# Side-chain replacements in a minibinder for a predicted Fe-S-cluster oxidoreductase

The target is a predicted Fe-S-cluster oxidoreductase from Prochlorococcaceae.

Target sequence: MAAQKLRWQCIRACGACCRLAPHERVEALQALSKEQTIQYLRLVADDGWCRFYNKSMKTCTIYNQRPDFCNVKNLLSIFKLDNTSIDTVAIMSCRQHIRSIYGGRSQVLKRFEHTLRSNST

Starting binder sequence: SPSPAFRAIARLLLEAYRRDPALAGEYFNRPDYSPEKRRRYERLARRYDSLSDDEFIEELARILFN

Modelled complex:
């Protein structure tokens, strides 16, 4: 069997991209400009979640107006990565964040991994 | 006492301050922060040269927390 080609797909009601606590996002913050870092920090509420995150619905209330660093599709540009697929980077990032926030046996992680396995490529 | 999140924010603000003090100050232009919190930051910033990085971070984290 040829190596499986996974395609990234966001799952509903995840929330991982809205967990912004700076001590949990060191690598991302190191990749940001200082201007972007200030923009990022102004989003962080006292509990480490984004001020615009709806915890009940697990959704971003400004989704269509998110800063670039809140959109996983921009990771190649932000980290200045060449010759790396966005699918690979997005999957690794989402997997890491979901596991860190919700745990390795969480329903959110199970849904994400199931979605990845459902991709036919 | 300040959480790890506030200490992490304070360290990043110190790094921004060292690049450009005005940039670090922009953090405090938030509608959810009182003018008093900005004034406390400004007083702390005036003492930057007399503090170690750890002292500055600790005092800044207390400002963020309170």
């Amino acid at each position: 069997m040829a190596a499986q080609k996974l395609r990234w797909q966001c799952i509903r009601a995840c929330g991982a991209c809205c967990r912004l606590a700076p001590h949990e996002r060191v690598e991302a913050l190191q990749a940001l400009s200082k201007e972007q870092t200030i923009q990022y920090l102004r989003l962080v509420a006292d509990d480490g979640w984004c001020r615009f995150y709806n915890k009940s619905m697990k959704t971003c209330t400004i989704y269509n107006q998110r800063p670039d660093f809140c959109n996983v599709k921009n990771l190649l540009s932000i980290f200045k990565l060449d010759n790396t697929s966005i699918d690979t980077v997005a999957i690794m990032s989402c997997r890491q964040h979901i596991r860190s926030i919700y745990g390795g046996r969480s329903q959110v992680l199970k849904r994400f991994e199931h979605t990845l396995r459902s991709n036919s490529t | 006492s300040p959480s790890p999140a506030f200490r992490a924010i304070a360290r990043l603000l110190l790094e921004a301050y060292r690049r450009d003090p005005a940039l670090a100050g922009e953090y405090f232009n938030r509608p959810d922060y009182s003018p008093e919190k900005r004034r406390r930051y400004e007083r702390l910033a005036r003492r930057y040269d007399s503090l170690s990085d750890d002292e500055f971070i600790e005092e800044l984290a207390r400002i963020l927390f309170n």

All structures and binding outcomes here come from prediction, not from measurement.

## Trial 1

Would L to R at position 12 leave the binder holding the target any differently from the starting design?

Result: Yes, it is predicted to bind more weakly. In the binder's first helix, L12 rests against target T37 and L41, whereas the arginine variant cannot be placed reliably. A charged group probably suits this largely nonpolar patch poorly. The starting design remains the current lead.

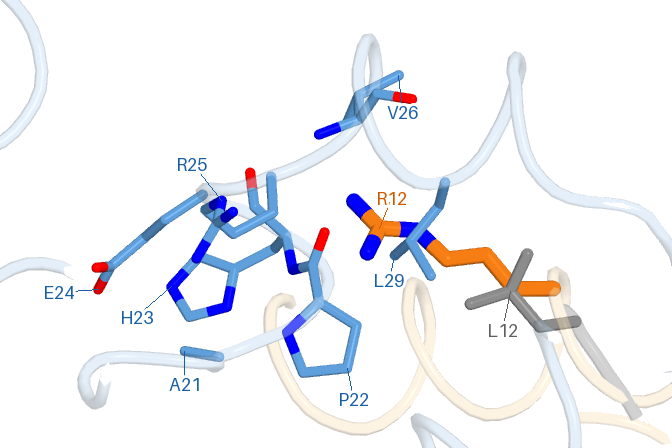
L to R at position 12, overlaid on the earlier pose, with the old side chain gray, the new one orange and target residues, including P22, H23 and V26, blue. In every panel, a dashed line is a polar contact in that particular model; the text counts only contacts that most of the models share.

## Trial 2

How should the variant with E to W at position 15 rank against the current lead?

Result: About level in predicted binding. Binder E15 forms a salt bridge with target K34, while tryptophan lies against target V26, L29, Q30 and T37. The binder shifts, and its I9 trades target P22 and L41 for D46 and G48. Gains and losses may cancel, and E15 stays.

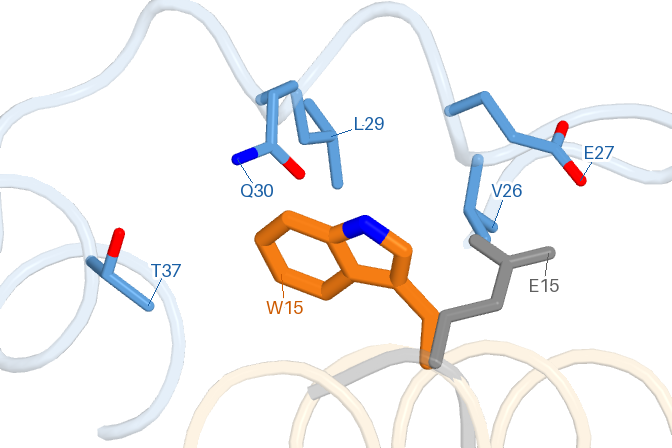
E to W at position 15, with the old binder overlaid on the new pose, near target V26, L29, Q30 and T37.

## Trial 3

What do F to Y at position 6 and L to I at position 23 do to affinity?

Result: Nothing meaningful; predicted affinity holds steady. Binder Y6 keeps the contact that F6 makes with target D46 and adds a hydrogen bond to it. In the second helix, binder L23 touches target K34, E35 and I38, while I23 meets K34 and T37 in a shifted pose. Neither replacement is carried forward.

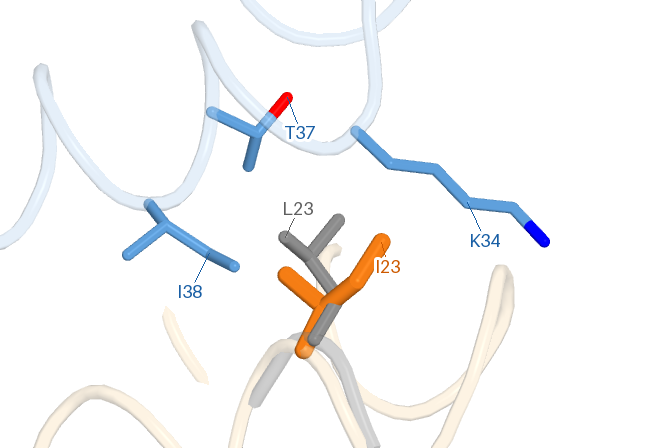
L to I at position 23, with the old binder overlaid on the new pose, near target K34, T37 and I38.

## Trial 4

Can R to Y at position 19 be regarded as beneficial for engaging the target?

Result: Yes, the predicted benefit is large. Binder R19, in the first helix, leans on target K34. Tyrosine keeps that contact and also reaches target E35, forming a hydrogen bond with it. Elsewhere, the backbone of binder E26 gains a hydrogen bond to target R42, while binder A8 leaves target P22. The added bonds plausibly help seat the binder, and this variant becomes the current lead.

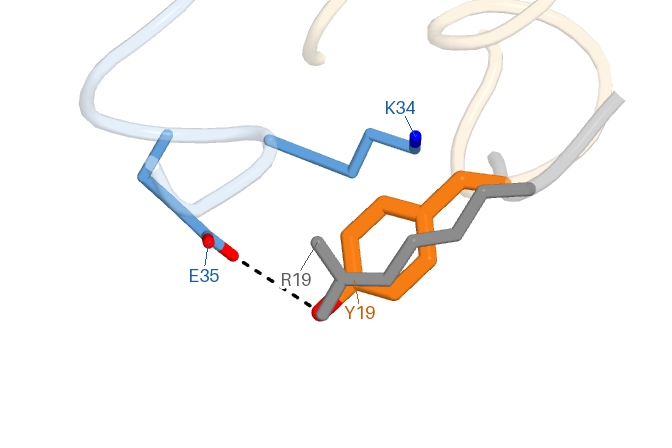
R to Y at position 19, beside target K34 and E35.

## Trial 5

What happens to affinity when A to D at position 5 is introduced?

Result: Predicted affinity rises. Binder A5, early in the first helix, only grazes target H23. Aspartate fits against target A21, P22 and H23, and hydrogen-bonds to both the backbone and the side chain of H23. Its short, hydrogen-bond-accepting side chain appears to anchor this end of the helix. D5 joins Y19 in the current lead.

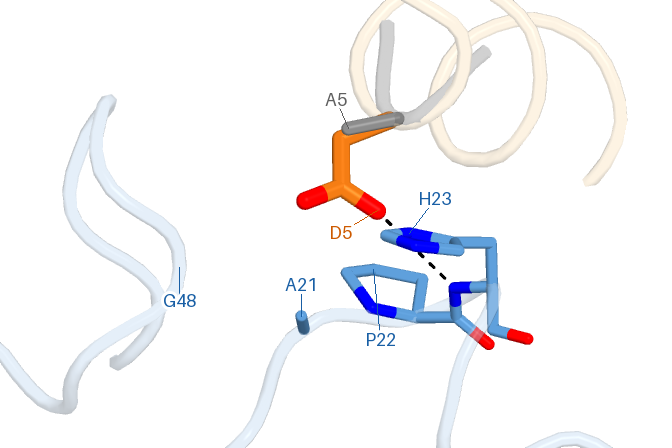
A to D at position 5, with target A21, P22, H23 and G48.

## Trial 6

Would Y to D at position 19, together with P to L at position 31, change how the binder holds the target?

Result: Yes, it is predicted to bind far more weakly. Binder Y19 engages target K34 and E35, and the binder's loop residue P31 touches target R51. The variant finds no dependable placement. Aspartate may be repelled by target E35, but losing proline could also loosen the loop. Both replacements are dropped.

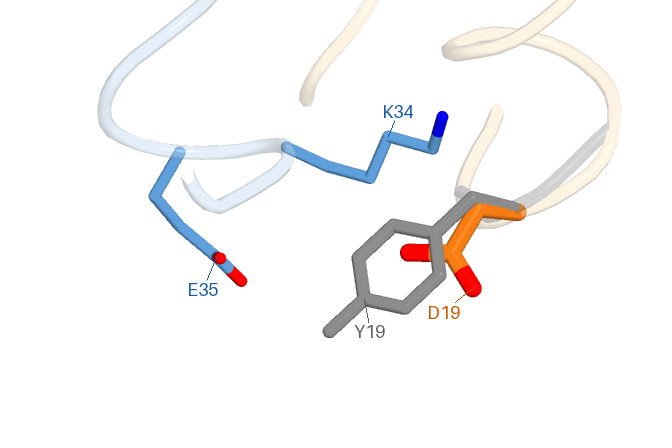
Y to D at position 19, overlaid on the earlier pose, beside target K34 and E35.

## Trial 7

Where should the variant with E to M at position 26 rank against the current lead?

Result: Far below it in predicted binding. Binder E26, in the second helix, hydrogen-bonds to target R42 through its backbone, and with methionine the binding position becomes uncertain. That bond alone does not explain the loss, since methionine has the same backbone. Glutamate's negative charge may help near the arginine. E26 stays.

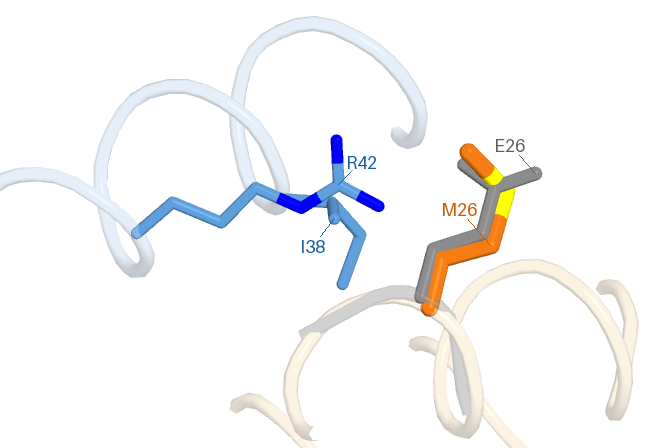
E to M at position 26, with target I38 and R42.

## Trial 8

What do E to R at position 26 and Y to L at position 27 do to affinity?

Result: They lower predicted affinity sharply. Binder E26 and Y27 both meet target R42, and Y27 also covers target L41. No convincing complex emerges once both are replaced. Charge repulsion and the missing ring are each plausible causes that this trial cannot separate. The current lead stands.

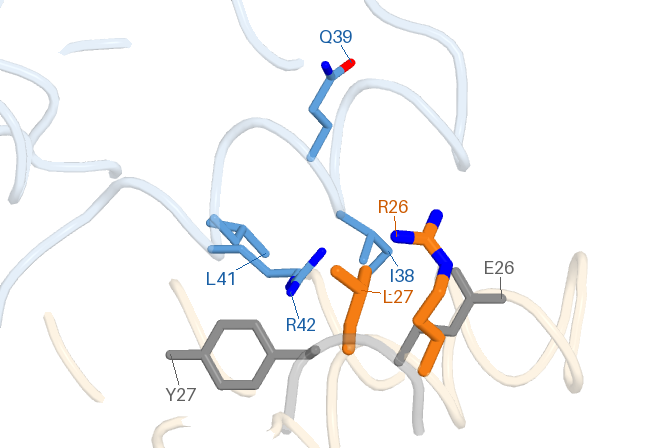
E to R at position 26 and Y to L at position 27, overlaid on the earlier pose, with target I38, Q39, L41 and R42.

## Trial 9

Can L to F at position 13 be considered helpful for engaging the target?

Result: No, it is predicted to be highly detrimental. Binder L13 only brushes target I38 and L41, yet the phenylalanine variant has no well-defined binding position. Such light contacts do not account for the drop. Perhaps the larger ring crowds the interface or the binder's own helices. L13 is kept.

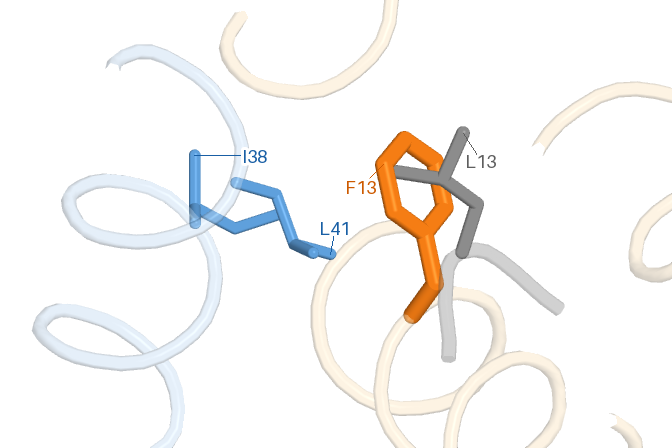
L to F at position 13, near target I38 and L41.

## Trial 10

What happens to affinity with R to Y at position 30?

Result: Predicted affinity falls steeply. From a binder loop, R30 lies against target R42 and hydrogen-bonds to the backbone of target L41 and V44, despite the like charge of target R51 nearby. The tyrosine variant cannot be positioned with confidence. Arginine can donate hydrogen bonds to several carbonyls at once, which tyrosine probably cannot reproduce. R30 remains.

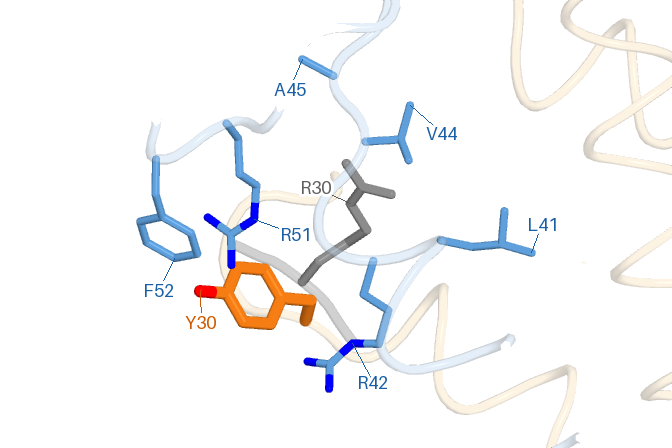
R to Y at position 30, overlaid on the earlier pose, with target L41, R42, V44 and R51.

## Trial 11

Would A to E at position 16 and Y to A at position 19 leave binding any different from that of the current lead?

Result: Yes, binding is expected to be much weaker. Binder A16 sits against target I38, and binder Y19 spans target K34 and E35. The variant has no trustworthy fit. It puts a charge beside a hydrophobic residue and also removes the tyrosine's ring and hydroxyl, either of which could hurt. Neither replacement is kept.

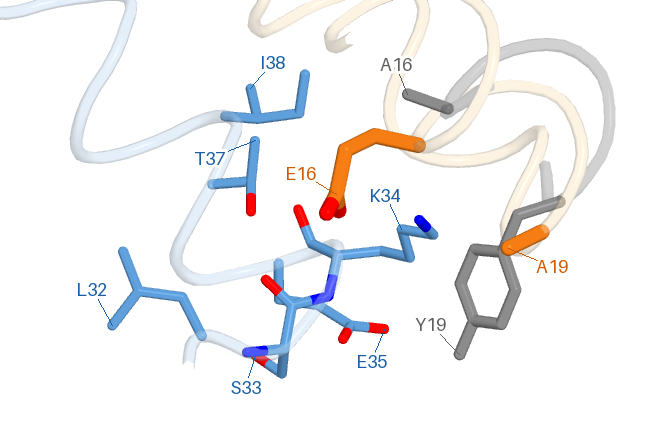
A to E at position 16 and Y to A at position 19, overlaid on the earlier pose, with target K34, E35, T37 and I38.

## Trial 12

How should the variant with Y to R at position 19 rank against the current lead?

Result: Below it in predicted binding. The restored arginine only skims target K34, giving up the tyrosine's contact and hydrogen bond with target E35. This agrees with trial 4 and suggests that reaching E35 matters. The current lead keeps Y19.

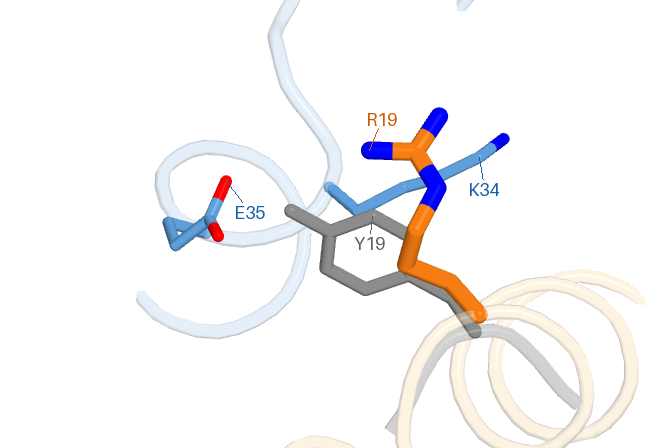
Y to R at position 19, beside target K34 and E35.

## Trial 13

What do F to A at position 6 and Y to R at position 19 do to affinity?

Result: They raise predicted affinity. Binder F6 rests on target D46, whereas A6 makes no lasting contact with the target. This time binder R19 lies along target K34 and forms a salt bridge with E35, in place of the tyrosine's hydrogen bond. Binder P4 also gains contact with target H23, and binder A8 with target P22 and H23.

This variant differs from that of trial 12 only at position 6, so alanine earns the credit in this setting. Removing the bulky ring may let the first helix settle more favorably. Both replacements enter the current lead.

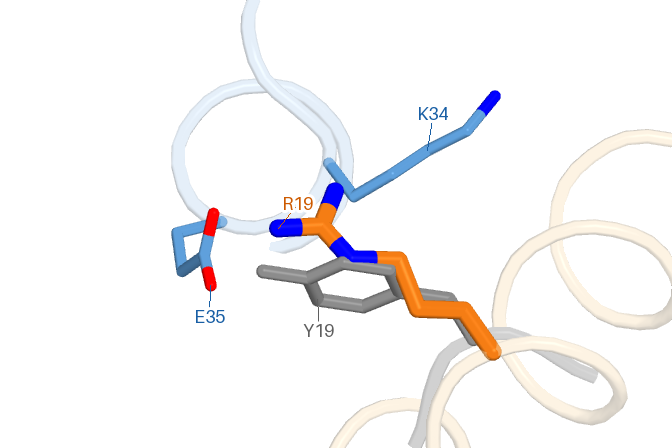
Y to R at position 19, shown with target K34 and E35.

## Trial 14

Can Y to L at position 27, on its own, be regarded as beneficial?

Result: No, the predicted harm is large. Binder Y27 covers target L41 and R42, and with leucine no reliable complex appears. Leucine is hydrophobic too, so the ring's breadth and reach probably matter. This replacement could also account for the loss in trial 8. Y27 stays.

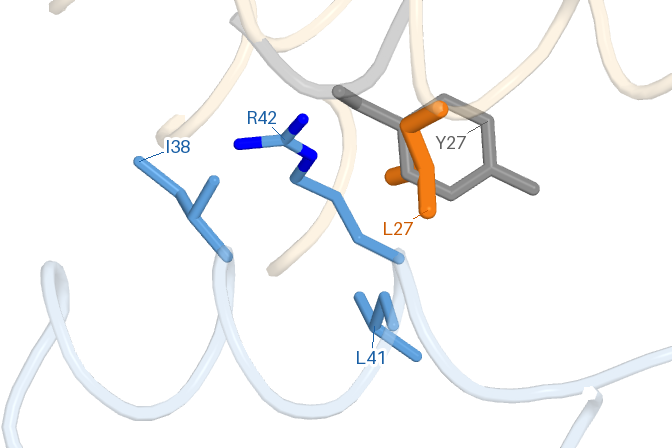
Y to L at position 27, near target I38, L41 and R42.

## Trial 15

What happens to affinity when D to Y at position 5 and R to F at position 30 are introduced?

Result: Predicted affinity falls. Binder Y5 gives up the aspartate's hydrogen bonds to target H23, instead bonding to the target's own R19 and touching target A21, D46, D47 and G48. Binder F30 lies against target R42 and R51 but lacks the arginine's hydrogen bonds to the target backbone. Other contacts rearrange, with binder S3 bonding to target D46 and binder L12 leaving target T37. The new contacts apparently fail to repay the losses, though neither replacement can be blamed alone. The current lead is unchanged.

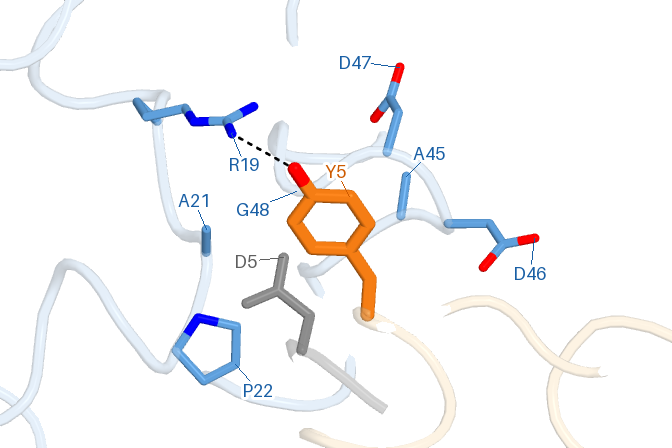
D to Y at position 5, with target R19, A21, D46, D47 and G48.

## Trial 16

Would L to Y at position 12 and D to H at position 32 leave the binder holding the target any differently?

Result: Yes, it is predicted to bind far more weakly. Binder L12 nestles against target T37 and L41, while the binder's loop residue D32 scarcely reaches target R51. The variant's placement is unresolved. Tyrosine may be too bulky for the leucine's site, but an effect of histidine cannot be excluded. Neither is adopted.

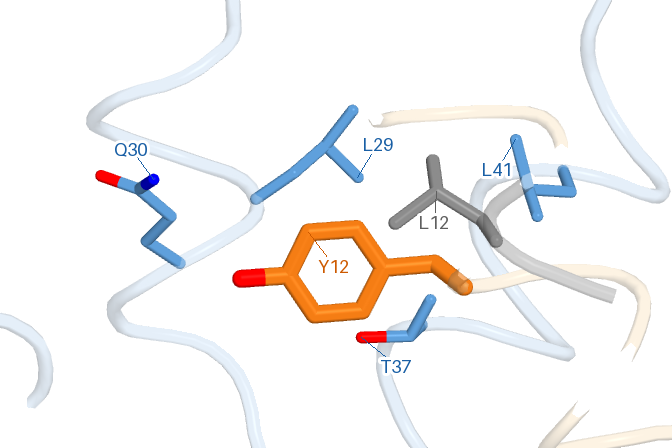
L to Y at position 12, with target L29, Q30, T37 and L41.

## What the target wants from a binder

The best design overall comes from trial 13 and ranks far above the start in predicted binding. It carries A to D at position 5 and F to A at position 6, with position 19 back at arginine.

Final binder sequence: SPSPDARAIARLLLEAYRRDPALAGEYFNRPDYSPEKRRRYERLARRYDSLSDDEFIEELARILFN

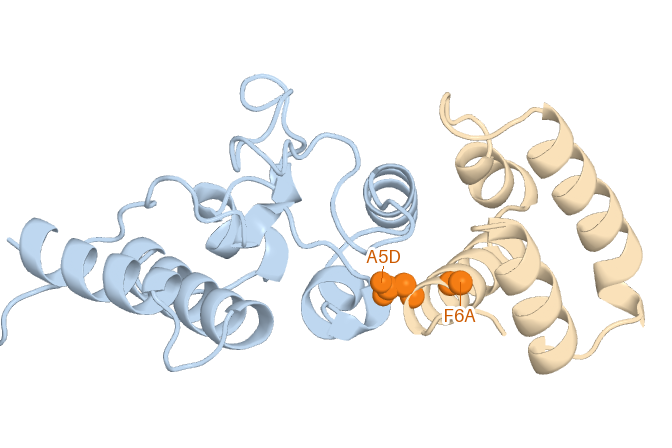
The whole final complex, with the target pale blue, the binder pale orange and the side chains that differ from the start as orange spheres.

Early in the binder's first helix, the predictions favor aspartate at position 5, hydrogen-bonded to target H23. At position 19 they favor a side chain that reaches both target K34 and E35. Tyrosine does so, as does arginine when position 6 is a small alanine. Binder Y19 with A6 is untested.

Around target T37, I38 and L41, the modelled interface is largely hydrophobic, drawing on binder I9, L12, L13 and L23. The predictions favor leucine at positions 12 and 13. Near target R42, they favor glutamate at position 26, the tyrosine ring at position 27, and arginine at position 30 to hydrogen-bond with the target backbone.

The single replacements they argue against are arginine at binder position 12, phenylalanine at 13, methionine at 26, leucine at 27 and tyrosine at 30, along with arginine at 19 while F6 remains. Tyrosine at 5 or 12, glutamate at 16, and aspartate or alanine at 19 also look unfavorable, but less certainly, since each appears only alongside another replacement.